# Variants of an antibody Fv against a DsrE family protein

The target was a DsrE family protein from Acidithiobacillus.

Target sequence: MKQLIILVTTLNMENLVAITDIFDGARAASDDYHVEIILTGESGIIATLQAAENGLDVKLMYSIYESMRTAKSSGVKINICERSIEWCNLNNNKLIPEIDSIVSSQYIMERSTPDTYVVYL

Starting design: VH: QVQLVQSGAEVKKPGASVKVSCKASGYIDLLQSLNWMRQAPGQGLEWMGWILLGNGRATYADKFQGRVTFTLDTSISTAYMELSRLRSDDTAVYYCARSGSSEKVKITKIAIWGQGTLVTVSS VL: DVVMTQSPLSLPVTLGQPASISCRSSQSLVFELDYSLLHWYLQKPGQSPQLLIYLASNRASGVPDRFSGSGSGTDFTLKISRVEAEDVGVYYCMQELHNPDTFGQGTKLEIK

This is the structural model for those sequences.
Amino acid sequence: MKQLIILVTTLNMENLVAITDIFDGARAASDDYHVEIILTGESGIIATLQAAENGLDVKLMYSIYESMRTAKSSGVKINICERSIEWCNLNNNKLIPEIDSIVSSQYIMERSTPDTYVVYL
Amino acid sequence: QVQLVQSGAEVKKPGASVKVSCKASGYIDLLQSLNWMRQAPGQGLEWMGWILLGNGRATYADKFQGRVTFTLDTSISTAYMELSRLRSDDTAVYYCARSGSSEKVKITKIAIWGQGTLVTVSS
Amino acid sequence: DVVMTQSPLSLPVTLGQPASISCRSSQSLVFELDYSLLHWYLQKPGQSPQLLIYLASNRASGVPDRFSGSGSGTDFTLKISRVEAEDVGVYYCMQELHNPDTFGQGTKLEIK
């Protein structure tokens, strides 16, 4: 089965609600691909239970978590780039269980093979 | 600065539907939710559900699932709650309320309420 | 559903005297880092509810300092150090951690 890596790079606090569409799309793509999502940049803010302390609506966070769980139930992997943890100042925060692992830039580069599709969102 | 202005009182017969509007003035934060509550005469507050302002996704309390629909018209900054198959025990004041944050603690909470809309269901 | 139980349901108070309202949750309301997602509202006669206290202990903007909130987890208290005539109304606690959101039954504060 083909590999699909979705790098979440363009989301910020102003448009973060769109992340639920990314998770839903990844779930749909898992019919044809081994799908991995990598949170980068400001999108990493969703990876902690303290996201609401940063001004995210609690109801928005519940909606995001539900879409993550639905995607993971279809085999989608959800990882966070170590740079995103630093950017969002999450080093002292407990990550939510929906995050599968922390990955490095080296990991991302090693996954760039001819049979892997990489999408930047 | 943000105000929520709701539509006027309505009188309905059992079996009908009602659609209550909730118009926001001022800035709308698309990352926030709008909640709907009701209060029967002489009774306490009951939460009905919420809608996300940025994508229109709604969640309904189980009691109302199948009878209530929340919608948005972002072009006029207005949210709607439609309750169908009305019964006499649906007589209540219906409120919309938006989340907000404060400078001291940024965790959002339901803070800004509309003035309420009385819906009376009687034969 | 999380049950929020208020006590008392009726609270007659003499002007200038303190008042205290209890709210108990059937489940813990603790969010990470010790926040409790518990809020207090006052509904004055003929008005919509207004936020008094958020996250158990923080006064909303414009709320007089005679109002204070305390508690964590399952047991919460709203206190009014000196009741004034404008404090008449129904007080509700409300939890926002567990779906669905739930309110206490309300405590009607009256001047006796």

All structures and outcomes reported here were predicted by a model and were not verified by measurement.

## CDR-L1, CDR-L3 and CDR-H2

The first design carried the swaps VL Glu32Leu and VL Leu33Ile (numbered sequentially along each chain) and, modelled with the target, was seemingly a weaker binder than the start. VL Glu32 had rested against target Leu49 and Gln50, and VL Leu33 against target Glu53. The variant could not be placed reliably, leaving the cause unclear, and the start remained the working design.

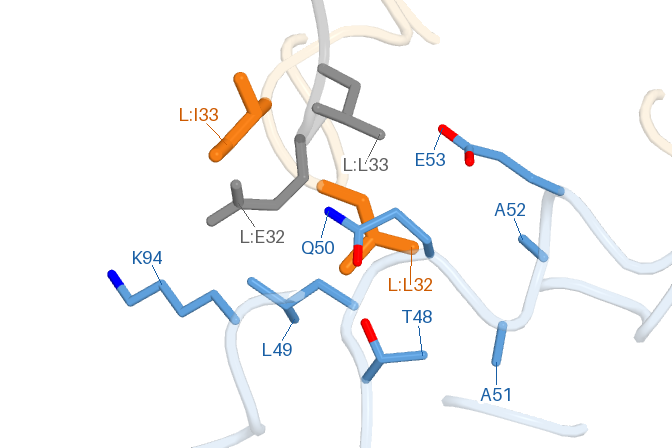
VL Glu32Leu and VL Leu33Ile overlaid on the earlier pose near target Leu49, Gln50 and Glu53, with old side chains gray, new ones orange and target residues blue. Throughout, dashed lines are the polar contacts of just the one model drawn; the text follows the consensus of the predictions, so the two can differ.

VH Leu52Asp with VL Asp101Leu was predicted to render the binder less potent than the working design. VH Leu52 had lain against target Leu60, and VL Asp101 had formed a salt bridge with target Lys59. No dependable pose emerged, plausibly because a hydrophobic contact had acquired a charge while an ion pair had lost one.

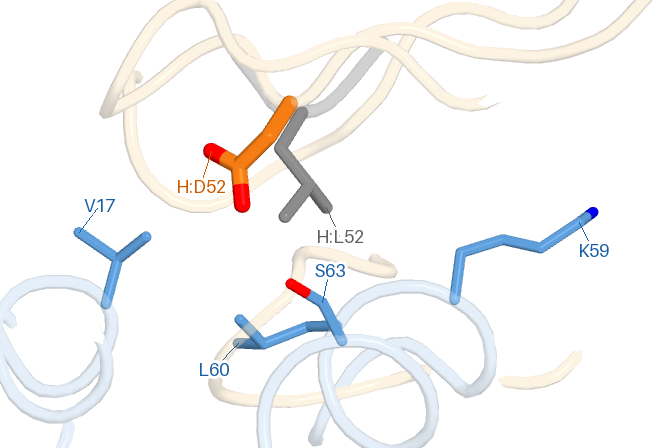
VH Leu52Asp overlaid near target Val17, Lys59 and Leu60.

When VL Glu32Val with VL Leu97Arg was set against the working design, its predicted binding was far superior. VL Val32 still met target Leu49 and Gln50, and VL Arg97 kept the backbone hydrogen bond to target Tyr62, while VH Leu31 lost contact with target Val17. These contacts did not explain the gain, although added positive charge may have suited a site bearing several acidic residues. Both swaps entered the working design.

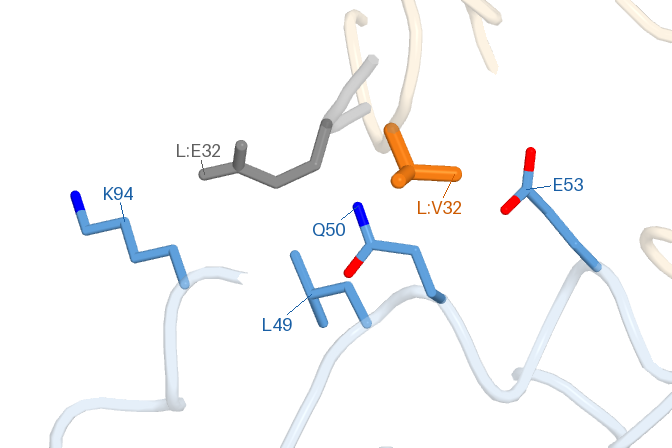
VL Glu32Val beside target Leu49, Gln50 and Glu53.

## The VH loops around target Asp57 and Val17

The design with VH Leu52His and VH Ser99Asn appeared, in the model, a much weaker binder. VH Leu52 had contacted target Lys59 and Leu60, and VH Ser99 had grazed target Asp57. The new complex was uncertain, but histidine may have matched the aliphatic surface poorly, or asparagine may have lacked room.

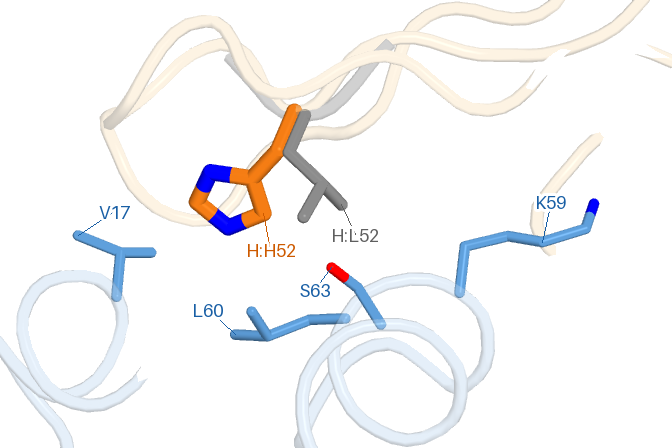
VH Leu52His overlaid near target Lys59, Leu60 and Ser63.

VH Lys106Gly with VH Thr108Asn was expected to leave the binder far less potent. VH Lys106 had leaned on target Asn54, while VH Thr108 had touched target Asp57 and hydrogen-bonded to the backbone of target Val58. No convincing pose was found. Glycine may have loosened CDR-H3, or asparagine may have missed threonine's bonding geometry.

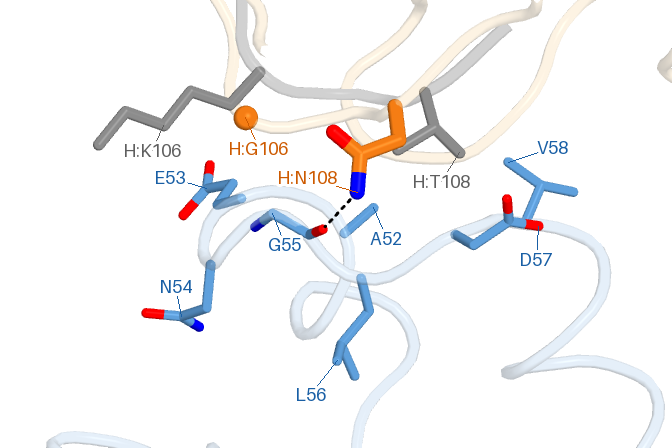
VH Thr108Asn and VH Lys106Gly beside target Asn54, Asp57 and Val58.

Compared with the working design, VH Asn55Ile with VL Tyr35Lys had far inferior computed binding. VH Asn55 had met target Val17 and hydrogen-bonded to target Thr20, whereas VL Tyr35 had only brushed target Glu53. The variant's placement was unresolved, but an isoleucine side chain could not have kept that hydrogen bond, which may have contributed.

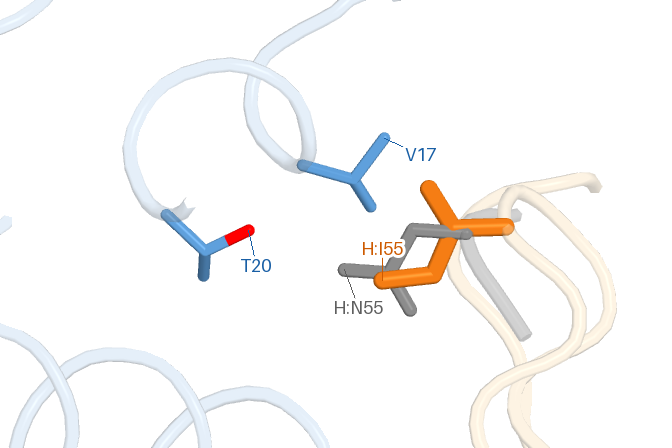
VH Asn55Ile beside target Val17 and Thr20.

The VH Leu31Ile and VH Ser33Lys design, modelled with the target, seemed a far weaker binder. VH Leu31 had touched target Glu14. VH Ser33 had hydrogen-bonded to target Asp57 through both backbone and side chain while lying against target Lys59. With no reliable pose to confirm it, one possibility was that lysine crowded this snug site and repelled target Lys59.

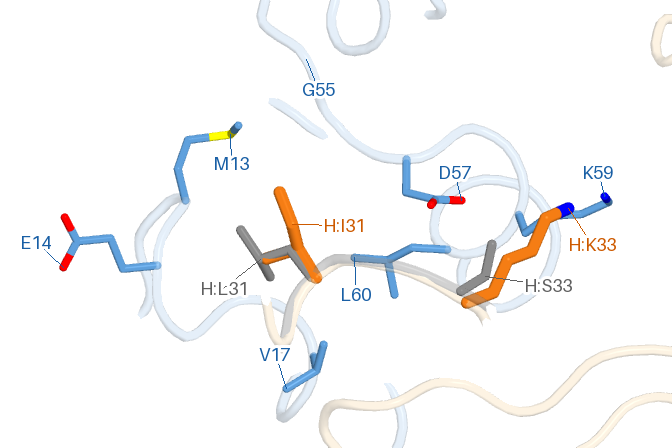
VH Leu31Ile and VH Ser33Lys overlaid near target Glu14, Asp57 and Lys59.

VH Leu31Ile with VH Lys106Phe was predicted to make the binder much less potent. The original residues had contacted target Glu14 and Asn54, respectively, and their replacements could not be positioned with confidence. Both positions had now figured in repeated losses, suggesting a preference for leucine or lysine there, but neither had been altered alone.

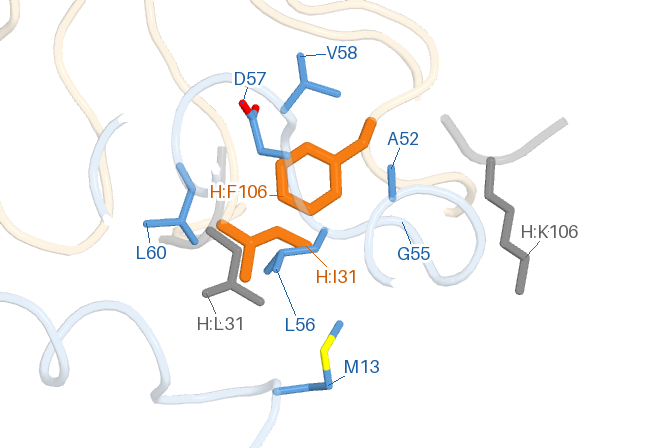
VH Leu31Ile and VH Lys106Phe overlaid near target Met13, Gly55 and Leu56.

VH Ser99Pro with VH Ile110Thr was set against the working design, and its predicted binding was markedly inferior. VH Pro99 grazed target Asp57 as serine had, but VH Thr110 gave up isoleucine's faint contact with target Lys59. That lysine also lost its hydrogen bond to VH Asn35 and its contact with VH Leu52, and VH Arg57 no longer bonded to target Thr20. New contacts with target Leu16 and Val58 apparently could not offset this disturbance.

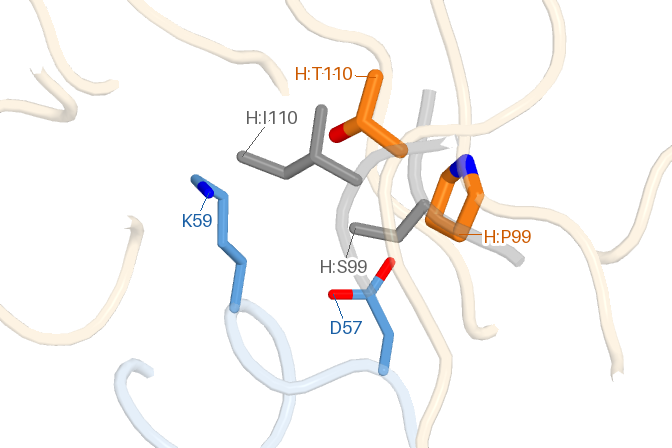
VH Ser99Pro and VH Ile110Thr beside target Asp57 and Lys59.

## The VL loops and CDR-H1 along target Leu49 to Tyr62

In the model, the design carrying VL Tyr35Phe and VL Glu96Arg looked a much weaker binder. VL Tyr35 had scarcely reached target Glu53, but VL Glu96 had made a salt bridge with target Lys59 and a backbone hydrogen bond to target Tyr62. No trustworthy pose resulted, and charge reversal beside the lysine was the likelier cause.

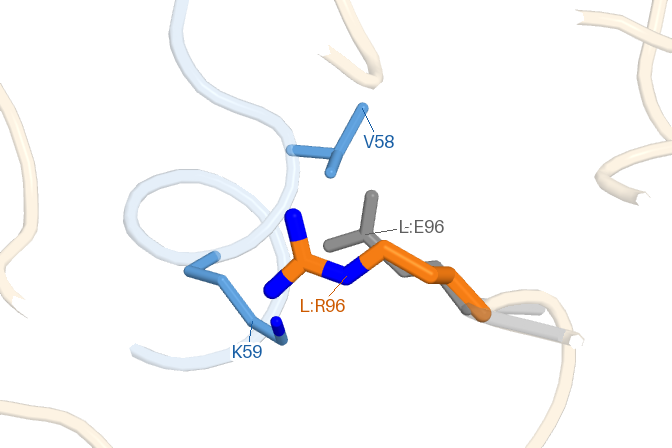
VL Glu96Arg overlaid near target Val58 and Lys59.

VH Gln32Arg with VL Val32Tyr was computed to render the binder far less potent. VH Gln32 had skimmed target Asp57, and VL Val32 had sat against target Leu49 and Gln50. The new arrangement was undetermined, though either larger side chain may have been hard to accommodate.

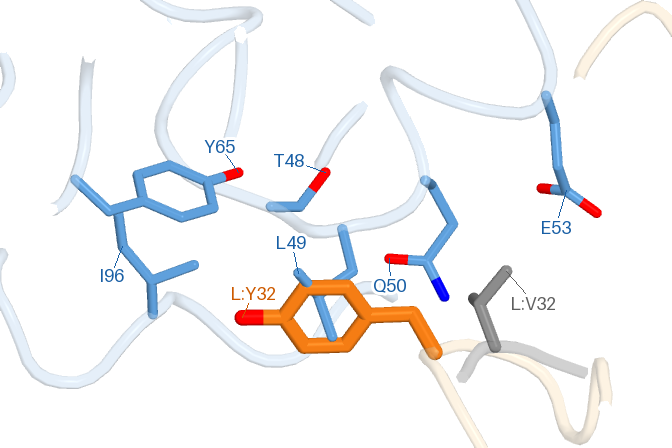
VL Val32Tyr overlaid near target Leu49, Gln50 and Glu53.

Against the working design, VL Phe31Glu with VL Leu33Ile showed greatly inferior predicted binding. VL Phe31 had nestled among target Leu49, Ala52, Val58 and Met61, while VL Leu33 had only just reached target Glu53. The variant found no secure pose, probably because a carboxylate would be costly to bury in that hydrophobic patch.

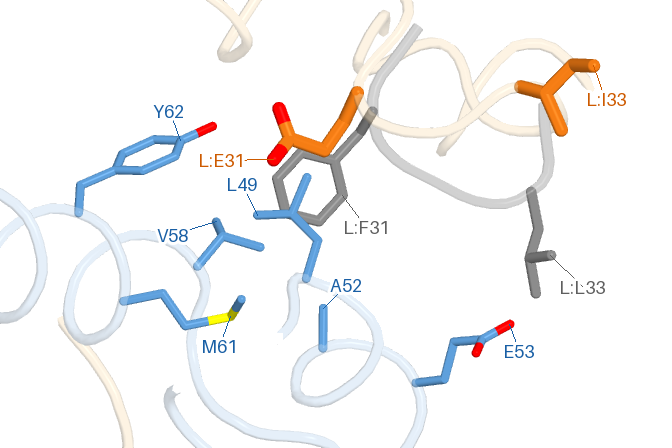
VL Phe31Glu and VL Leu33Ile overlaid near target Leu49, Glu53 and Met61.

The VH Gln32Tyr and VL Leu33Lys design, modelled in complex, was seemingly a stronger binder. VH Tyr32 touched target Asp57 as lightly as glutamine had, whereas VL Lys33 turned a marginal contact with target Glu53 into close packing and a salt bridge. VH Leu31 also gained contacts with target Met13 and Leu16. The ion pair was a plausible explanation, though it was not tested separately, and both swaps were carried forward.

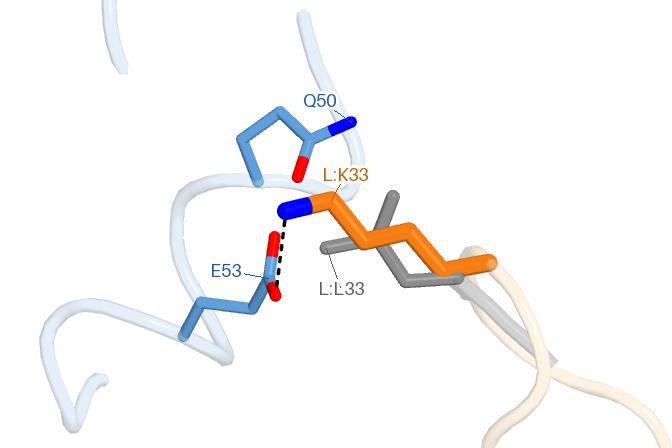
VL Leu33Lys beside target Gln50 and Glu53.

## The centre and margins of the interface

VH Asn35Pro with VH Ile107Val was predicted to leave the binder far less potent than the working design. Proline removed the hydrogen bond to target Lys59, and the shorter valine merely brushed target Glu53, where isoleucine had covered both that residue and target Ala52. The pose shifted, gaining some contacts but separating VH Trp50 from target Tyr62 and VH Leu52 from target Leu60. One or both original residues may therefore have helped to orient the Fv.

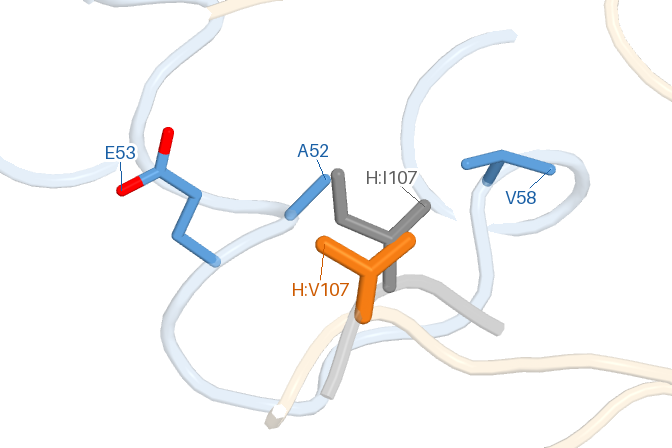
VH Ile107Val beside target Ala52, Glu53 and Val58.

When VH Leu30Trp with VL Asn99Ile was set against the working design, its computed binding was superior. VH Leu30 had grazed target Val17, and tryptophan made no lasting contact. VL Ile99, unlike asparagine, settled against target Tyr62, a nonpolar contact that may have helped. Elsewhere, VH Trp50 and VH Asn55 gained hydrogen bonds to target Ser63 and Thr20, respectively, and VH Leu31 changed partners, so the source of the gain stayed uncertain. Both swaps joined the working design.

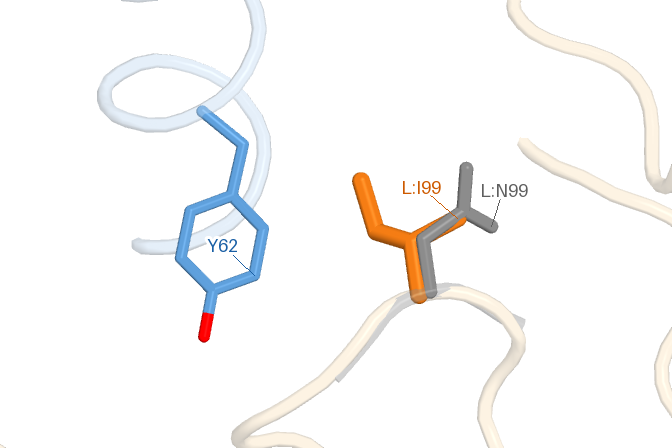
VL Asn99Ile beside target Tyr62.

The design with VH Thr108Asn and VL Phe31Tyr was modelled as a much weaker binder. VH Thr108 had touched target Asp57 and bonded to the backbone of target Val58, and VL Phe31 had contacted target Leu49, Ala52 and Met61. No reliable pose was obtained. Asparagine may again have fitted poorly, or the tyrosine hydroxyl may have been unwelcome among nonpolar residues.

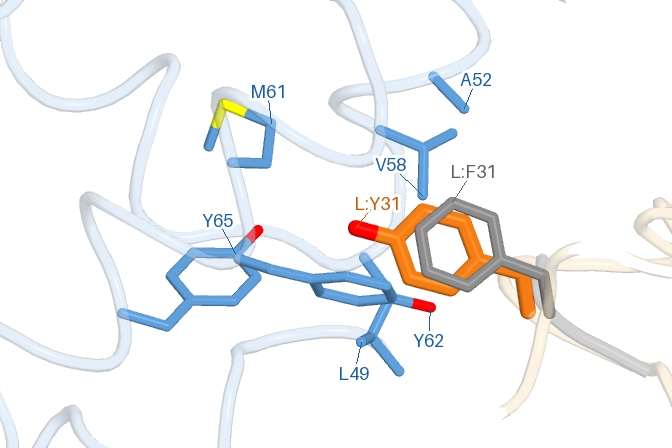
VL Phe31Tyr beside target Leu49, Ala52 and Met61.

VH Asn55Asp with VH Arg57Ser was expected to render the binder far less potent. VH Asp55 still met target Val17 but lost the hydrogen bond to target Thr20. Serine gave up both arginine's contact with that threonine and its salt bridge with target Asp24. The more negative loop probably suited this acidic helix poorly.

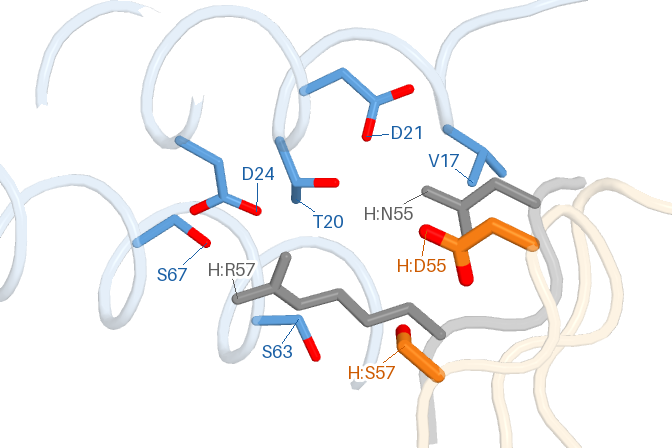
VH Asn55Asp and VH Arg57Ser beside target Val17, Thr20 and Asp24.

## The interface as a whole

The best design overall carried VH Leu30Trp and Gln32Tyr together with VL Glu32Val, Leu33Lys, Leu97Arg and Asn99Ile. Its interface was modelled with confidence, and its predicted binding was far stronger than that of the start.

Final design: VH: QVQLVQSGAEVKKPGASVKVSCKASGYIDWLYSLNWMRQAPGQGLEWMGWILLGNGRATYADKFQGRVTFTLDTSISTAYMELSRLRSDDTAVYYCARSGSSEKVKITKIAIWGQGTLVTVSS VL: DVVMTQSPLSLPVTLGQPASISCRSSQSLVFVKDYSLLHWYLQKPGQSPQLLIYLASNRASGVPDRFSGSGSGTDFTLKISRVEAEDVGVYYCMQERHIPDTFGQGTKLEIK

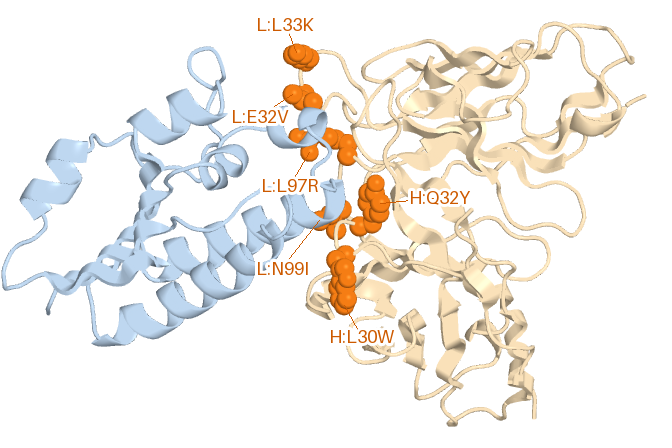
The final complex, with the target pale blue, the binder pale orange and side chains differing from the start as orange spheres.

Because the swaps came in pairs, preferences at single positions remained inferences. At the centre, the predictions favored acidic residues at VL 96 and VL 101 and asparagine at VH 35 around target Lys59. They also favored small hydroxyl-bearing side chains at VH 33, VH 99 and VH 108 near target Asp57.

Around this polar core, they favored nonpolar contacts: phenylalanine at VL 31, a compact valine at VL 32, leucine at VH 52, and isoleucine at VH 107 and VL 99. Acidic target residues were best met by basic ones, with lysine at VL 33 facing target Glu53 and arginine at VH 57 facing target Asp24, while asparagine at VH 55 bonded to target Thr20. The predictions disfavored designs that put positive charge beside target Lys59, polar groups on the hydrophobic patches, bulk or proline in the core, or more negative charge opposite target Asp24.